Biochemist: The target is the nucleotidyl transferase AbiEii/AbiGii toxin family protein, from Bacteria, and the sequence may be one domain of it: MNMKTLAEKIETIIKRNIATTRMRDFYDVYILYKLYEEKINIETLKEAIKNTSRKRNSQKDMDDYDEILEDIITDEYLRQNWENYLRDNPYVGDLLFDETINVLSEILNSIYK
The starting binder is an antibody Fv, heavy chain H: and light chain L:, each numbered sequentially: VH: EVKLHQSGAELVNPGASVKISCKAPGYDLLELAVEWVKQRPGHGLEWIGEIYPELGVSNYNEKFKDKATFTADTSSNTAYMQLSSLTSDDSAVYYCAKDDFLYWGQGTTVTVSS VL: DIELTQSPSSMYASLGERVTITCKASQDVKESLNWFQQKPGKSPKTLIYHADELKDGVPSRFSGSGSGQDYSLIISSLEFEDMGIYYCLQNLKIPFTFGGGTKLELK

Predicted structure:
């Protein structure tokens, strides 16, 4: 399990907030969690996120993840981008944008709460 | 540093098939997507497509959907690309890449003899 | 498909010179823009991802900038080992596409 990859995707989503554009990152985080949950070492992931956020100066953004995820889930432009992503990538199936956000919330709650 | 290792150069006859391997010792290559790229002189770099091995899902560039087939072997941590019905236009260097193109293999040269 | 147009296609520069290479996309790529260096006979090597994020281990003289359709790779002080061909890549929308390359040669 590559915690650095997971940490960088999570940090990127939070740092970019509603300006985030890569719906694929939401999908990738969801899939890693769904398929590899028992391989995720929360302490290792926490350390990887702290290292990434320190390097990329996003520590404050990471502290505000709850508010940022709420802004993301309610943003109409991002929801439309997700629908476009599903249309362009049929193999994703019926995965809801909300489900990807719930996974992000679960992971970050385990790290920060 | 992650190092991707590809199989060696191939000299093949027109109409044949070739299968290129991509491995990453000490790195889980099969988590998330593995990318495949073609490079020919005068044609630059072209994205062939990708595979999510654990999902058994592939996304092909439409240009290559009838040319390339991606597979993976989880027991050997290896991704594969097969090129079929080879012509001279398929002579190129082929790369695998990982982690949103952060890591690249050394390339595999395929030469289709005339 | 999203087209990436790099400029210049080739250039000569002196050691220590500031070098700027540009990549123009045919539509907004929303900072899903990456930069690679390729030396003869070698594979591409990643320099910049997400438009301005420096990959670990890449010298700090490299930087990226831009948004929308217009992106730049900057080498603040050119060194001998920086010779090669530089490519941009958009990875926002399938099919992912590369720029045509910029060949950088030392005077």
């Amino acid at each position: 399990m590559n915690m650095k990859t997971l940490a960088e995707k999570i940090e990127t989503i939070i740092k970019r907030n509603i300006a985030t554009t890569r719906m694929r990152d939401f999908y990738d985080v969801y899939i890693l969690y769904k398929l590899y949950e028992e391989k995720i070492n929360i302490e290792t992931l926490k350390e990887a996120i702290k290292n990434t956020s320190r390097k990329r100066n996003s520590q404050k953004d990471m502290d505000d993840y709850d508010e940022i995820l709420e802004d993301i889930i309610t943003d109409e432009y991002l929801r439309q981008n997700w629908e476009n992503y599903l249309r362009d990538n049929p193999y994703v199936g019926d995965l809801l944008f909300d489900e990807t956000i719930n996974v992000l919330s679960e992971i970050l709650n385990s790290i920060y709460k | 540093e992650v190092k991707l290792h590809q199989s060696g150069a191939e000299l093949v006859n027109p109409g044949a098939s070739v299968k290129i391997s991509c491995k990453a010792p000490g790195y889980d290559l099969l988590e998330l997507a593995v990318e495949w790229v073609k490079q020919r002189p005068g044609h630059g770099l072209e994205w062939i497509g990708e595979i999510y091995p654990e999902l058994g899902v592939s996304n092909y560039n439409e240009k290559f959907k009838d040319k390339a087939t991606f597979t993976a072997d989880t027991s050997s941590n290896t991704a594969y690309m097969q090129l079929s019905s080879l012509t001279s236009d398929d002579s190129a260097v082929y790369y695998c890449a990982k982690d949103d193109f952060l890591y690249w293999g050394q390339g595999t040269t395929v030469t289709v003899s005339s | 498909d999203i087209e990436l147009t790099q400029s210049p296609s080739s250039m000569y520069a002196s050691l220590g010179e500031r070098v700027t290479i540009t990549c123009k996309a045919s539509q907004d790529v929303k900072e899903s823009l990456n930069w690679f260096q390729q030396k003869p006979g070698k594979s591409p090597k990643t320099l910049i991802y997400h438009a301005d994020e420096l990959k670990d281990g890449v010298p700090s003289r490299f930087s990226g900038s831009g948004s929308g359709q217009d992106y730049s790779l900057i080498i603040s002080s050119l060194e001998f080992e920086d010779m090669g061909i530089y490519y941009c890549l958009q990875n926002l929308k399938i099919p992912f596409t590369f720029g045509g390359g910029t060949k950088l040669e030392l005077k």
All the structures and binding outcomes discussed here are computed by a model, not measured. The first edit is L:I94→L. What does I94 do beforehand?

Structural biologist: It makes only slight contact with the target's N89. The variant comes out ahead in the prediction and becomes the running best. L94 touches the target's R24 and N89, still lightly. Elsewhere, H:Y52 now lies against R24 and L:L92 against R22, while H:Y27 loses its H-bond to N2. The contacts at 94 are too slight to explain the gain.

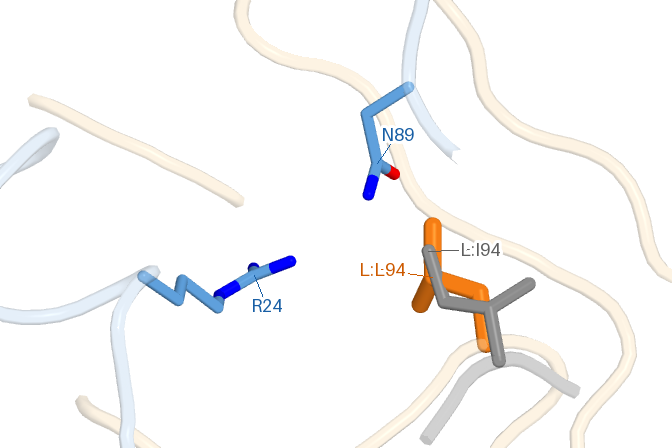
Close-up of L:I94→L with the target's R24 and N89; the old side chain is gray, the new one orange and the target's residues blue. Dashes in these pictures mark polar contacts in a single prediction; the text counts only contacts that most of the models share.

Biochemist: Next come three edits together: H:E50→D, L:D56→W and L:K93→Y. E50 has a salt bridge with the target's R24, D56 has one with K55, and K93 sits loosely near D88. What happens?

Structural biologist: This variant falls far behind in the prediction, so the running best stands. The model doesn't settle on a reliable pose, which leaves no new contacts to read. One likely cost is at L:56, where tryptophan removes a negative charge that faces a lysine, but the three edits can't be separated.

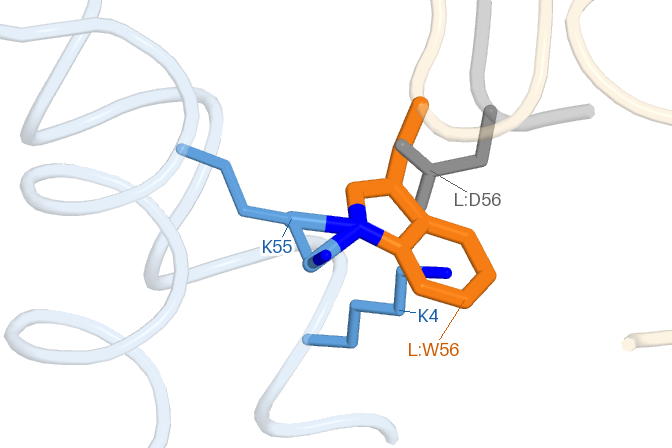
Close-up of L:D56→W with the target's K4 and K55.

Biochemist: Now H:D28→N with H:E54→L. The backbone of D28 H-bonds to the target's N2, and E54 both H-bonds to Y36 and rests against it. Does the pair help?

Structural biologist: It comes out ahead in the prediction, and both edits are carried forward. N28 keeps the backbone H-bond to N2, and H:L54 now sits against the target's L35. H:Y27 gains an H-bond to T5 and H:E31 one to Y36, while L:L54 loses a backbone H-bond to K55. A greasy side chain plausibly suits the neighborhood of L35, though neither edit is isolated.

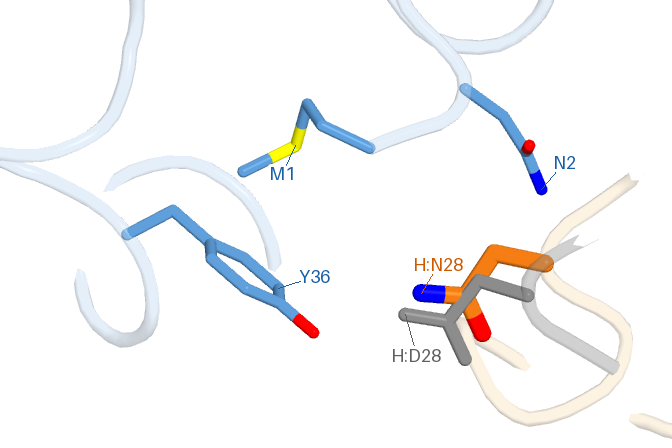
Close-up of H:D28→N with the target's M1, N2 and Y36.

Biochemist: Then H:E31→L and H:Y52→W. E31 H-bonds to the backbone of the target's N2 and to Y36, and also touches M1 and L32. Y52 lies on Y27 and H-bonds to D28. How does the larger, greasier pair fare?

Structural biologist: Far behind in the prediction; the running best is unchanged. L31 still covers N2, L32 and Y36, and W52 spreads over R24, Y27 and Y91. What goes missing is polar: the H-bonds of E31 and the one from Y52 to D28. The likely lesson is that added hydrophobic contact doesn't repay those losses here.

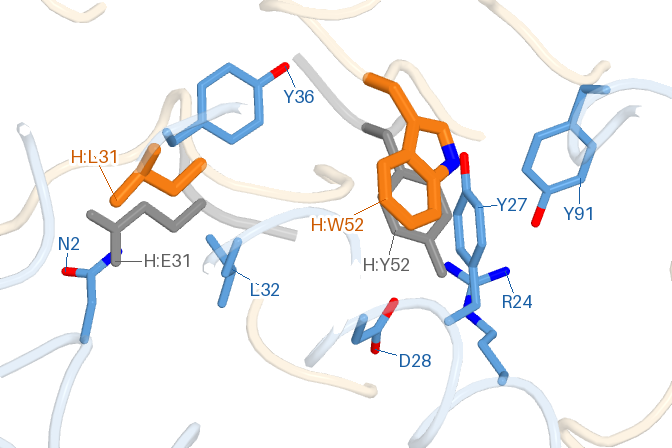
Close-up of H:E31→L and H:Y52→W with the target's N2, R24, Y27, D28, L32, Y36 and Y91.

Biochemist: On the light chain, L:K30→S and L:Y49→F. K30 bonds through its backbone to the target's T21, lies against it, and H-bonds to Y77 and N81. Y49 H-bonds to R56. What is the effect?

Structural biologist: The variant comes out level with the running best, which stays in place. S30 still contacts T21, now with an H-bond to it, and its backbone bonds to R16. F49 can't H-bond through its side chain, but its ring rests on R56. New contacts probably make up for the old ones, so the lysine and the tyrosine hydroxyl don't look essential.

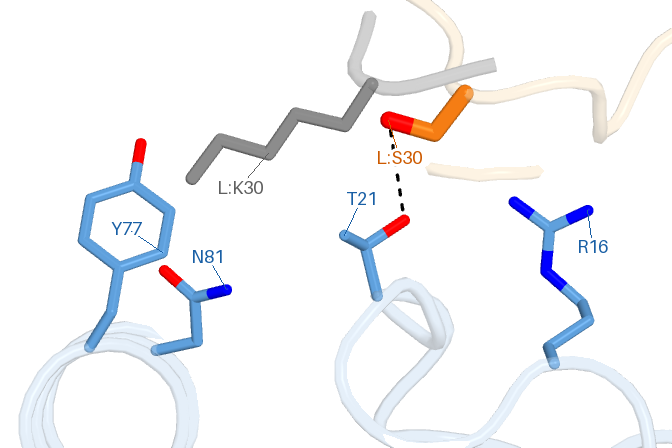
Close-up of L:K30→S with the target's R16, T21, Y77 and N81.

Biochemist: Here is a single edit: H:E31→G. It removes the side chain that H-bonds to Y36 and to the backbone of N2, and that touches M1, L32 and Y36. Can the binder spare it?

Structural biologist: Not in this setting: the variant comes out behind in the prediction, and E31 stays. G31 only grazes the target's I31, L32 and Y36. H:Y27 also loses its H-bond to T5, H:N28 its backbone bond to N2, and H:L55 its contact with Y27. Glycine has no side chain to replace those of glutamate, and with N28 nearby nothing else seems to make up the loss.

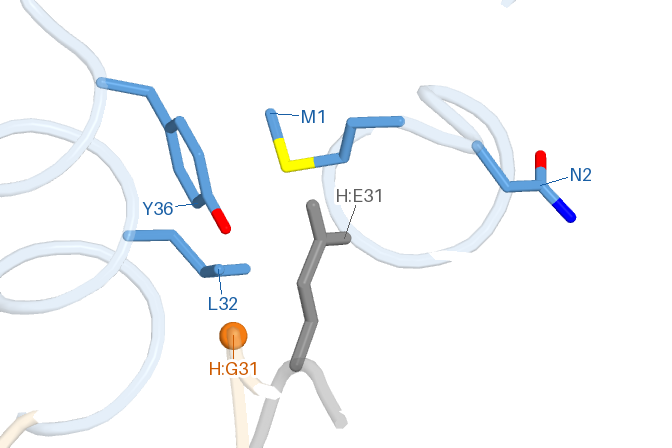
Close-up of H:E31→G with the target's M1, N2, L32 and Y36.

Biochemist: The same position again, with H:E31→Y and H:L55→N. L55 sits against the target's Y27 and I31. Does a large polar ring do better?

Structural biologist: It draws level in the prediction, no more, so the running best stands. Y31 covers M3, L32 and Y36 and H-bonds to the backbone of K39; N55 H-bonds to Y27 and touches L35. Against that, the H:Y27 bond to T5, the H:N28 bond to N2 and the L:E53 salt bridge with K15 all disappear. Gains and losses seem to cancel, and one edit may be masking the other.

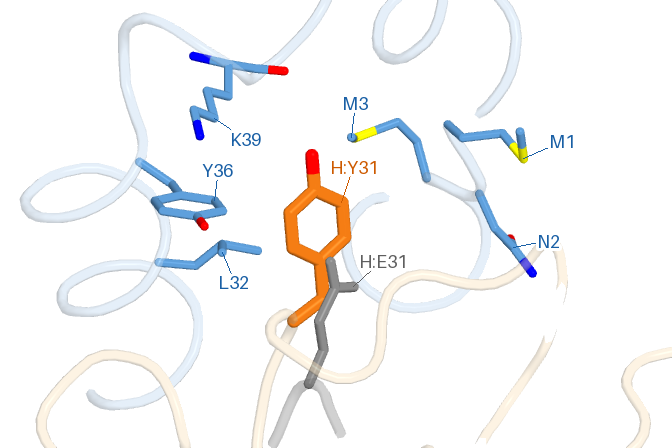
Close-up of H:E31→Y with the target's M1, N2, M3, L32, Y36 and K39.

Biochemist: H:Y52→P comes alone. What follows from swapping the tyrosine that lies on Y27 and H-bonds to D28?

Structural biologist: A large drop: far behind in the prediction, and Y52 is kept. P52 touches Y91 instead, with H:P53 now against Y27 and Y91. The H-bond to D28 is gone, as are those from H:Y27 to T5 and H:N28 to N2. Proline has neither an aromatic ring nor a hydroxyl, so it probably can't do tyrosine's double job.

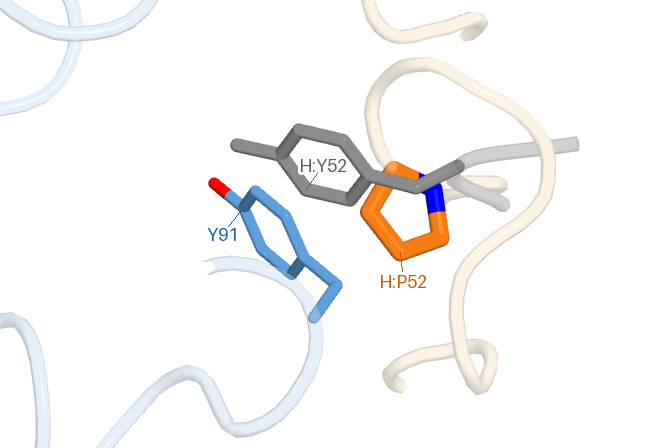
Close-up of H:Y52→P with the target's Y91, the old binder laid onto the new pose.

Biochemist: L:E53→K reverses a charge. E53 has a salt bridge with the target's K15. What does lysine do there?

Structural biologist: It comes out behind in the prediction, so E53 remains. K53 sits near K15 and R56, both positive like itself, though it also lies along R56. Repulsion between like charges is the simplest explanation.

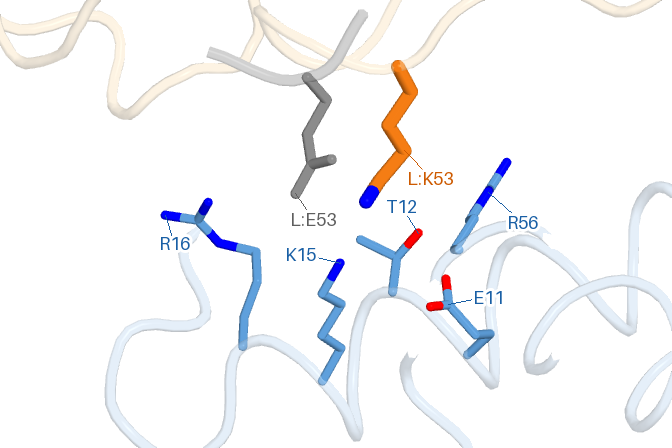
Close-up of L:E53→K with the target's E11, T12, K15, R16 and R56.

Biochemist: Three conservative edits follow: H:L32→I, L:E53→D and L:L92→I. L32 sits against the target's D28 and L32, E53 pairs with K15, and L92 covers R22. Are such small changes tolerated?

Structural biologist: Together they are not: the variant lands far behind in the prediction, leaving the running best as it was. I32 keeps its contacts, but D53 has no steady partner and I92 only skims T21 and R22. H:N28 and H:E31 lose bonds at N2 and Y36 too. Aspartate is one carbon shorter than glutamate and may not reach K15, but the blame can't be divided among the three.

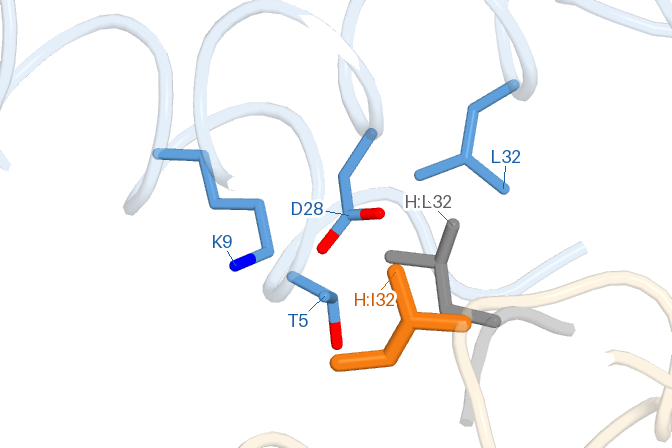
Close-up of H:L32→I with the target's T5, K9, D28 and L32.

Biochemist: Now H:N28→D, H:E31→G and L:E31→D. The backbone of N28 bonds to N2, H:E31 has the contacts already described, and L:E31 pairs with the target's R16. Glycine at H:31 came out behind when alone. What about in this company?

Structural biologist: This time the variant comes out ahead in the prediction, and all three edits join the running best. The D28 side chain H-bonds to the backbone of M1 and to Y36, and its backbone still bonds to N2. G31 barely meets L32 and Y36, while L:D31 keeps the salt bridge with R16. Plausibly D28 takes over polar work that H:E31 did, though L:E31→D could contribute as well.

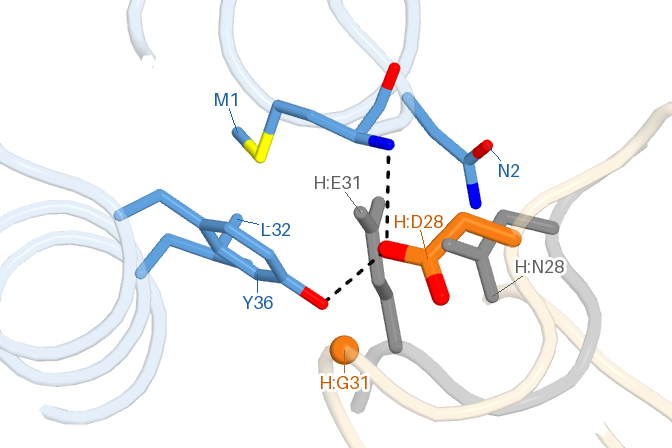
Close-up of H:E31→G and H:N28→D with the target's M1, N2, L32 and Y36.

Biochemist: Then D28 itself changes: H:D28→P, with H:L55→I and L:E53→D. L55 now sits on the target's I31 and L35, and E53 pairs with both K15 and R56. What is the result?

Structural biologist: Far behind in the prediction; none of the three is kept. P28 still touches M1 but has lost every H-bond, I55 reaches only L35, and D53 merely grazes R56. Proline has no backbone N-H and no polar side chain, so it is a poor stand-in for D28, although the other edits may share the cost.

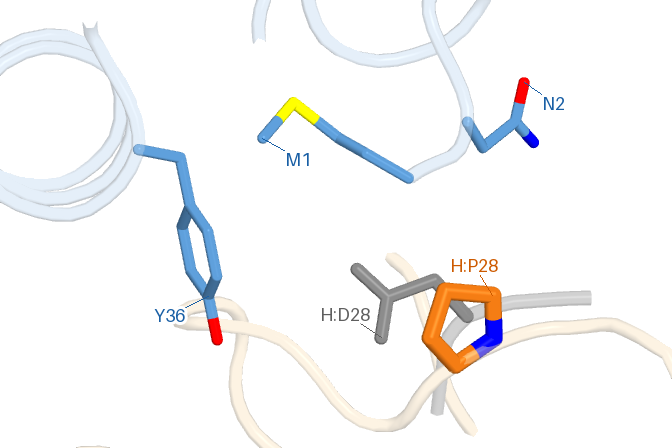
Close-up of H:D28→P with the target's M1, N2 and Y36.

Biochemist: H:N59→L and H:D99→E are next. N59 lies against the target's Y91, and D99 H-bonds to T5 and touches it. Does the interface notice?

Structural biologist: Strongly, since the variant is far behind in the prediction and the running best holds. Yet L59 still covers Y91, E99 still bonds to T5, and H:L55 even gains contact with Y27. These contacts don't explain the drop.

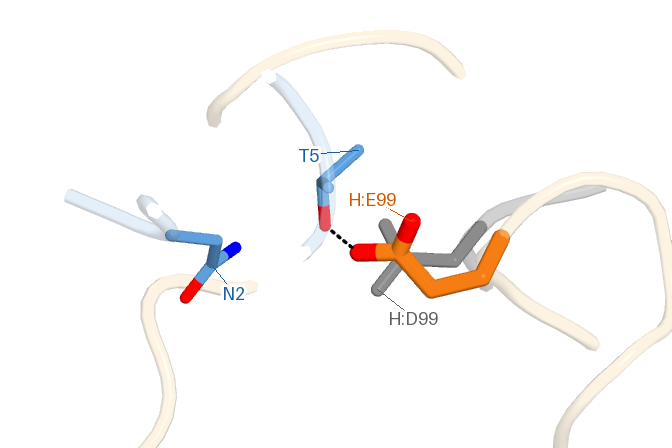
Close-up of H:D99→E with the target's N2 and T5.

Biochemist: Another trio: H:D28→I, H:L32→R and H:L55→P. L32 now sits against the target's K9, D28 and L32. How does this one come out?

Structural biologist: Far behind in the prediction, with no pose the model trusts, so the running best is untouched. The contacts therefore can't be compared. Isoleucine's side chain can't replace the H-bonds of D28, which is one likely cost among three edits.

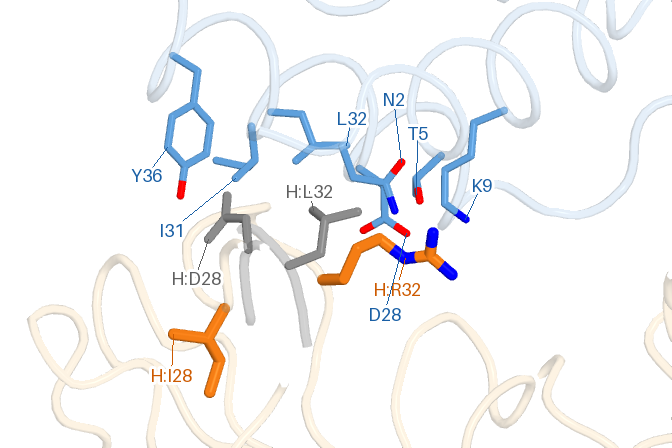
Close-up of H:L32→R and H:D28→I with the target's N2, T5, K9, D28, I31, L32 and Y36.

Biochemist: L:F96→E puts an acid where phenylalanine lies on the target's R24. Shouldn't opposite charges help?

Structural biologist: The salt bridge with R24 does form, and H:Y52 adds an H-bond to the same arginine, yet the variant comes out behind in the prediction. F96 stays. R24 already pairs with H:E35 and H:E50, so another acid probably adds less than the aromatic contact it replaces.

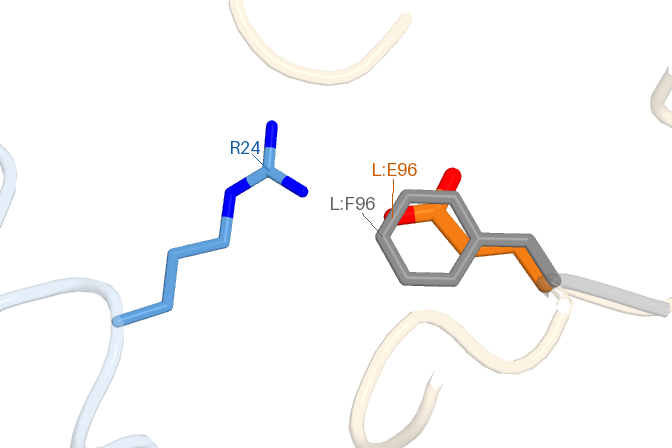
Close-up of L:F96→E with the target's R24.

Biochemist: H:Y52→D and L:Y49→K come together. Y52 still lies on Y27 and bonds to D28; Y49 H-bonds to R56 and rests on it. What changes?

Structural biologist: The prediction puts this variant far behind, and both tyrosines remain. D52 only brushes Y27 and I31, K49 only E8, and H:D28 keeps just its bond to the backbone of M1. An aspartate at H:52 would probably be repelled by the target's D28, but L:Y49→K may add to the damage.

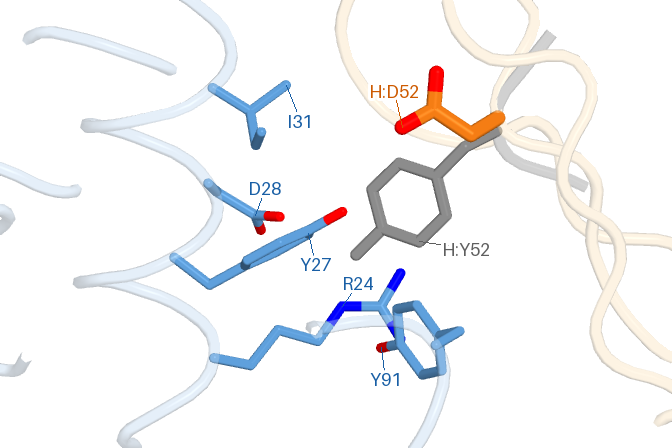
Close-up of H:Y52→D with the target's R24, Y27, D28, I31 and Y91.

Biochemist: And H:G31→I, L:D31→K and L:F96→L? G31 barely touches L32 and Y36, D31 pairs with R16, and F96 covers R24.

Structural biologist: Far behind in the prediction, so the running best survives. I31 does gain contact with L32 and Y36, but L:K31 faces R16 with a like charge and L96 finds no steady partner. H:D28 also loses its contact with M1 and its backbone bond to N2. The charge clash at L:31 is a likely contributor, not a proven one.

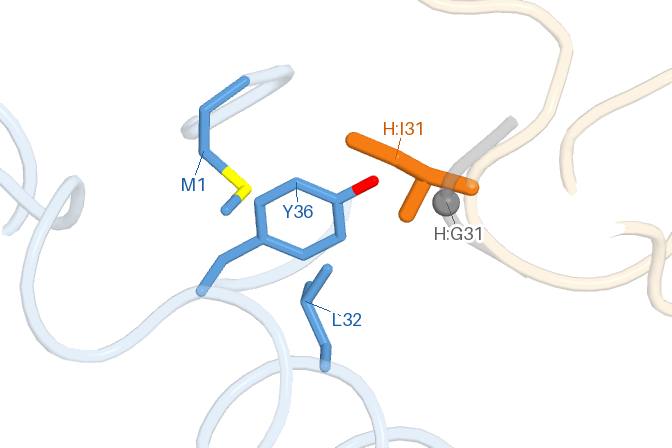
Close-up of H:G31→I with the target's M1, L32 and Y36.

Biochemist: Which design is the overall best, then?

Structural biologist: The one that gained H:N28→D, H:E31→G and L:E31→D, on top of L:I94→L and H:E54→L. H:28 is back to its original aspartate. It comes out far ahead of the starting design in the prediction: VH: EVKLHQSGAELVNPGASVKISCKAPGYDLLGLAVEWVKQRPGHGLEWIGEIYPLLGVSNYNEKFKDKATFTADTSSNTAYMQLSSLTSDDSAVYYCAKDDFLYWGQGTTVTVSS VL: DIELTQSPSSMYASLGERVTITCKASQDVKDSLNWFQQKPGKSPKTLIYHADELKDGVPSRFSGSGSGQDYSLIISSLEFEDMGIYYCLQNLKLPFTFGGGTKLELK

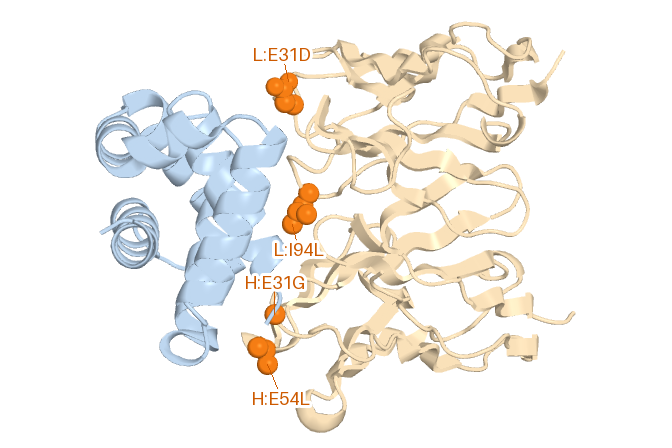
The whole final complex, target pale blue and binder pale orange, with the side chains that differ from the start as orange spheres.

Biochemist: What does this target seem to want from a binder?

Structural biologist: The predictions favor acids facing its many basic residues: H:E35 and H:E50 at R24, H:D100 at K9 and R22, L:D31 at R16, L:E53 at K15 and R56, and L:D56 at K4 and K55. Lysine at L:53 costs on its own, and shortening that residue to aspartate appears only in losing combinations.

H:Y52 is the clearest aromatic need. Tryptophan, proline and aspartate all come out far behind there, proline on its own. L:F96 is better left aromatic than made acidic.

At the target's first residues, H:D28 is favored for its H-bonds; proline and isoleucine there occur only in losing groups. With D28 present, glycine at H:31 is acceptable. Leucines at H:32, H:54 and H:55 suit the greasy patch around I31, L32 and L35, though no edit tests them singly. L:30 and L:49 look more forgiving, at least toward serine and phenylalanine.

What to avoid is positive charge beside the target's lysines and arginines, negative charge beside its D28, and hydrophobic bulk bought by giving up H-bonds.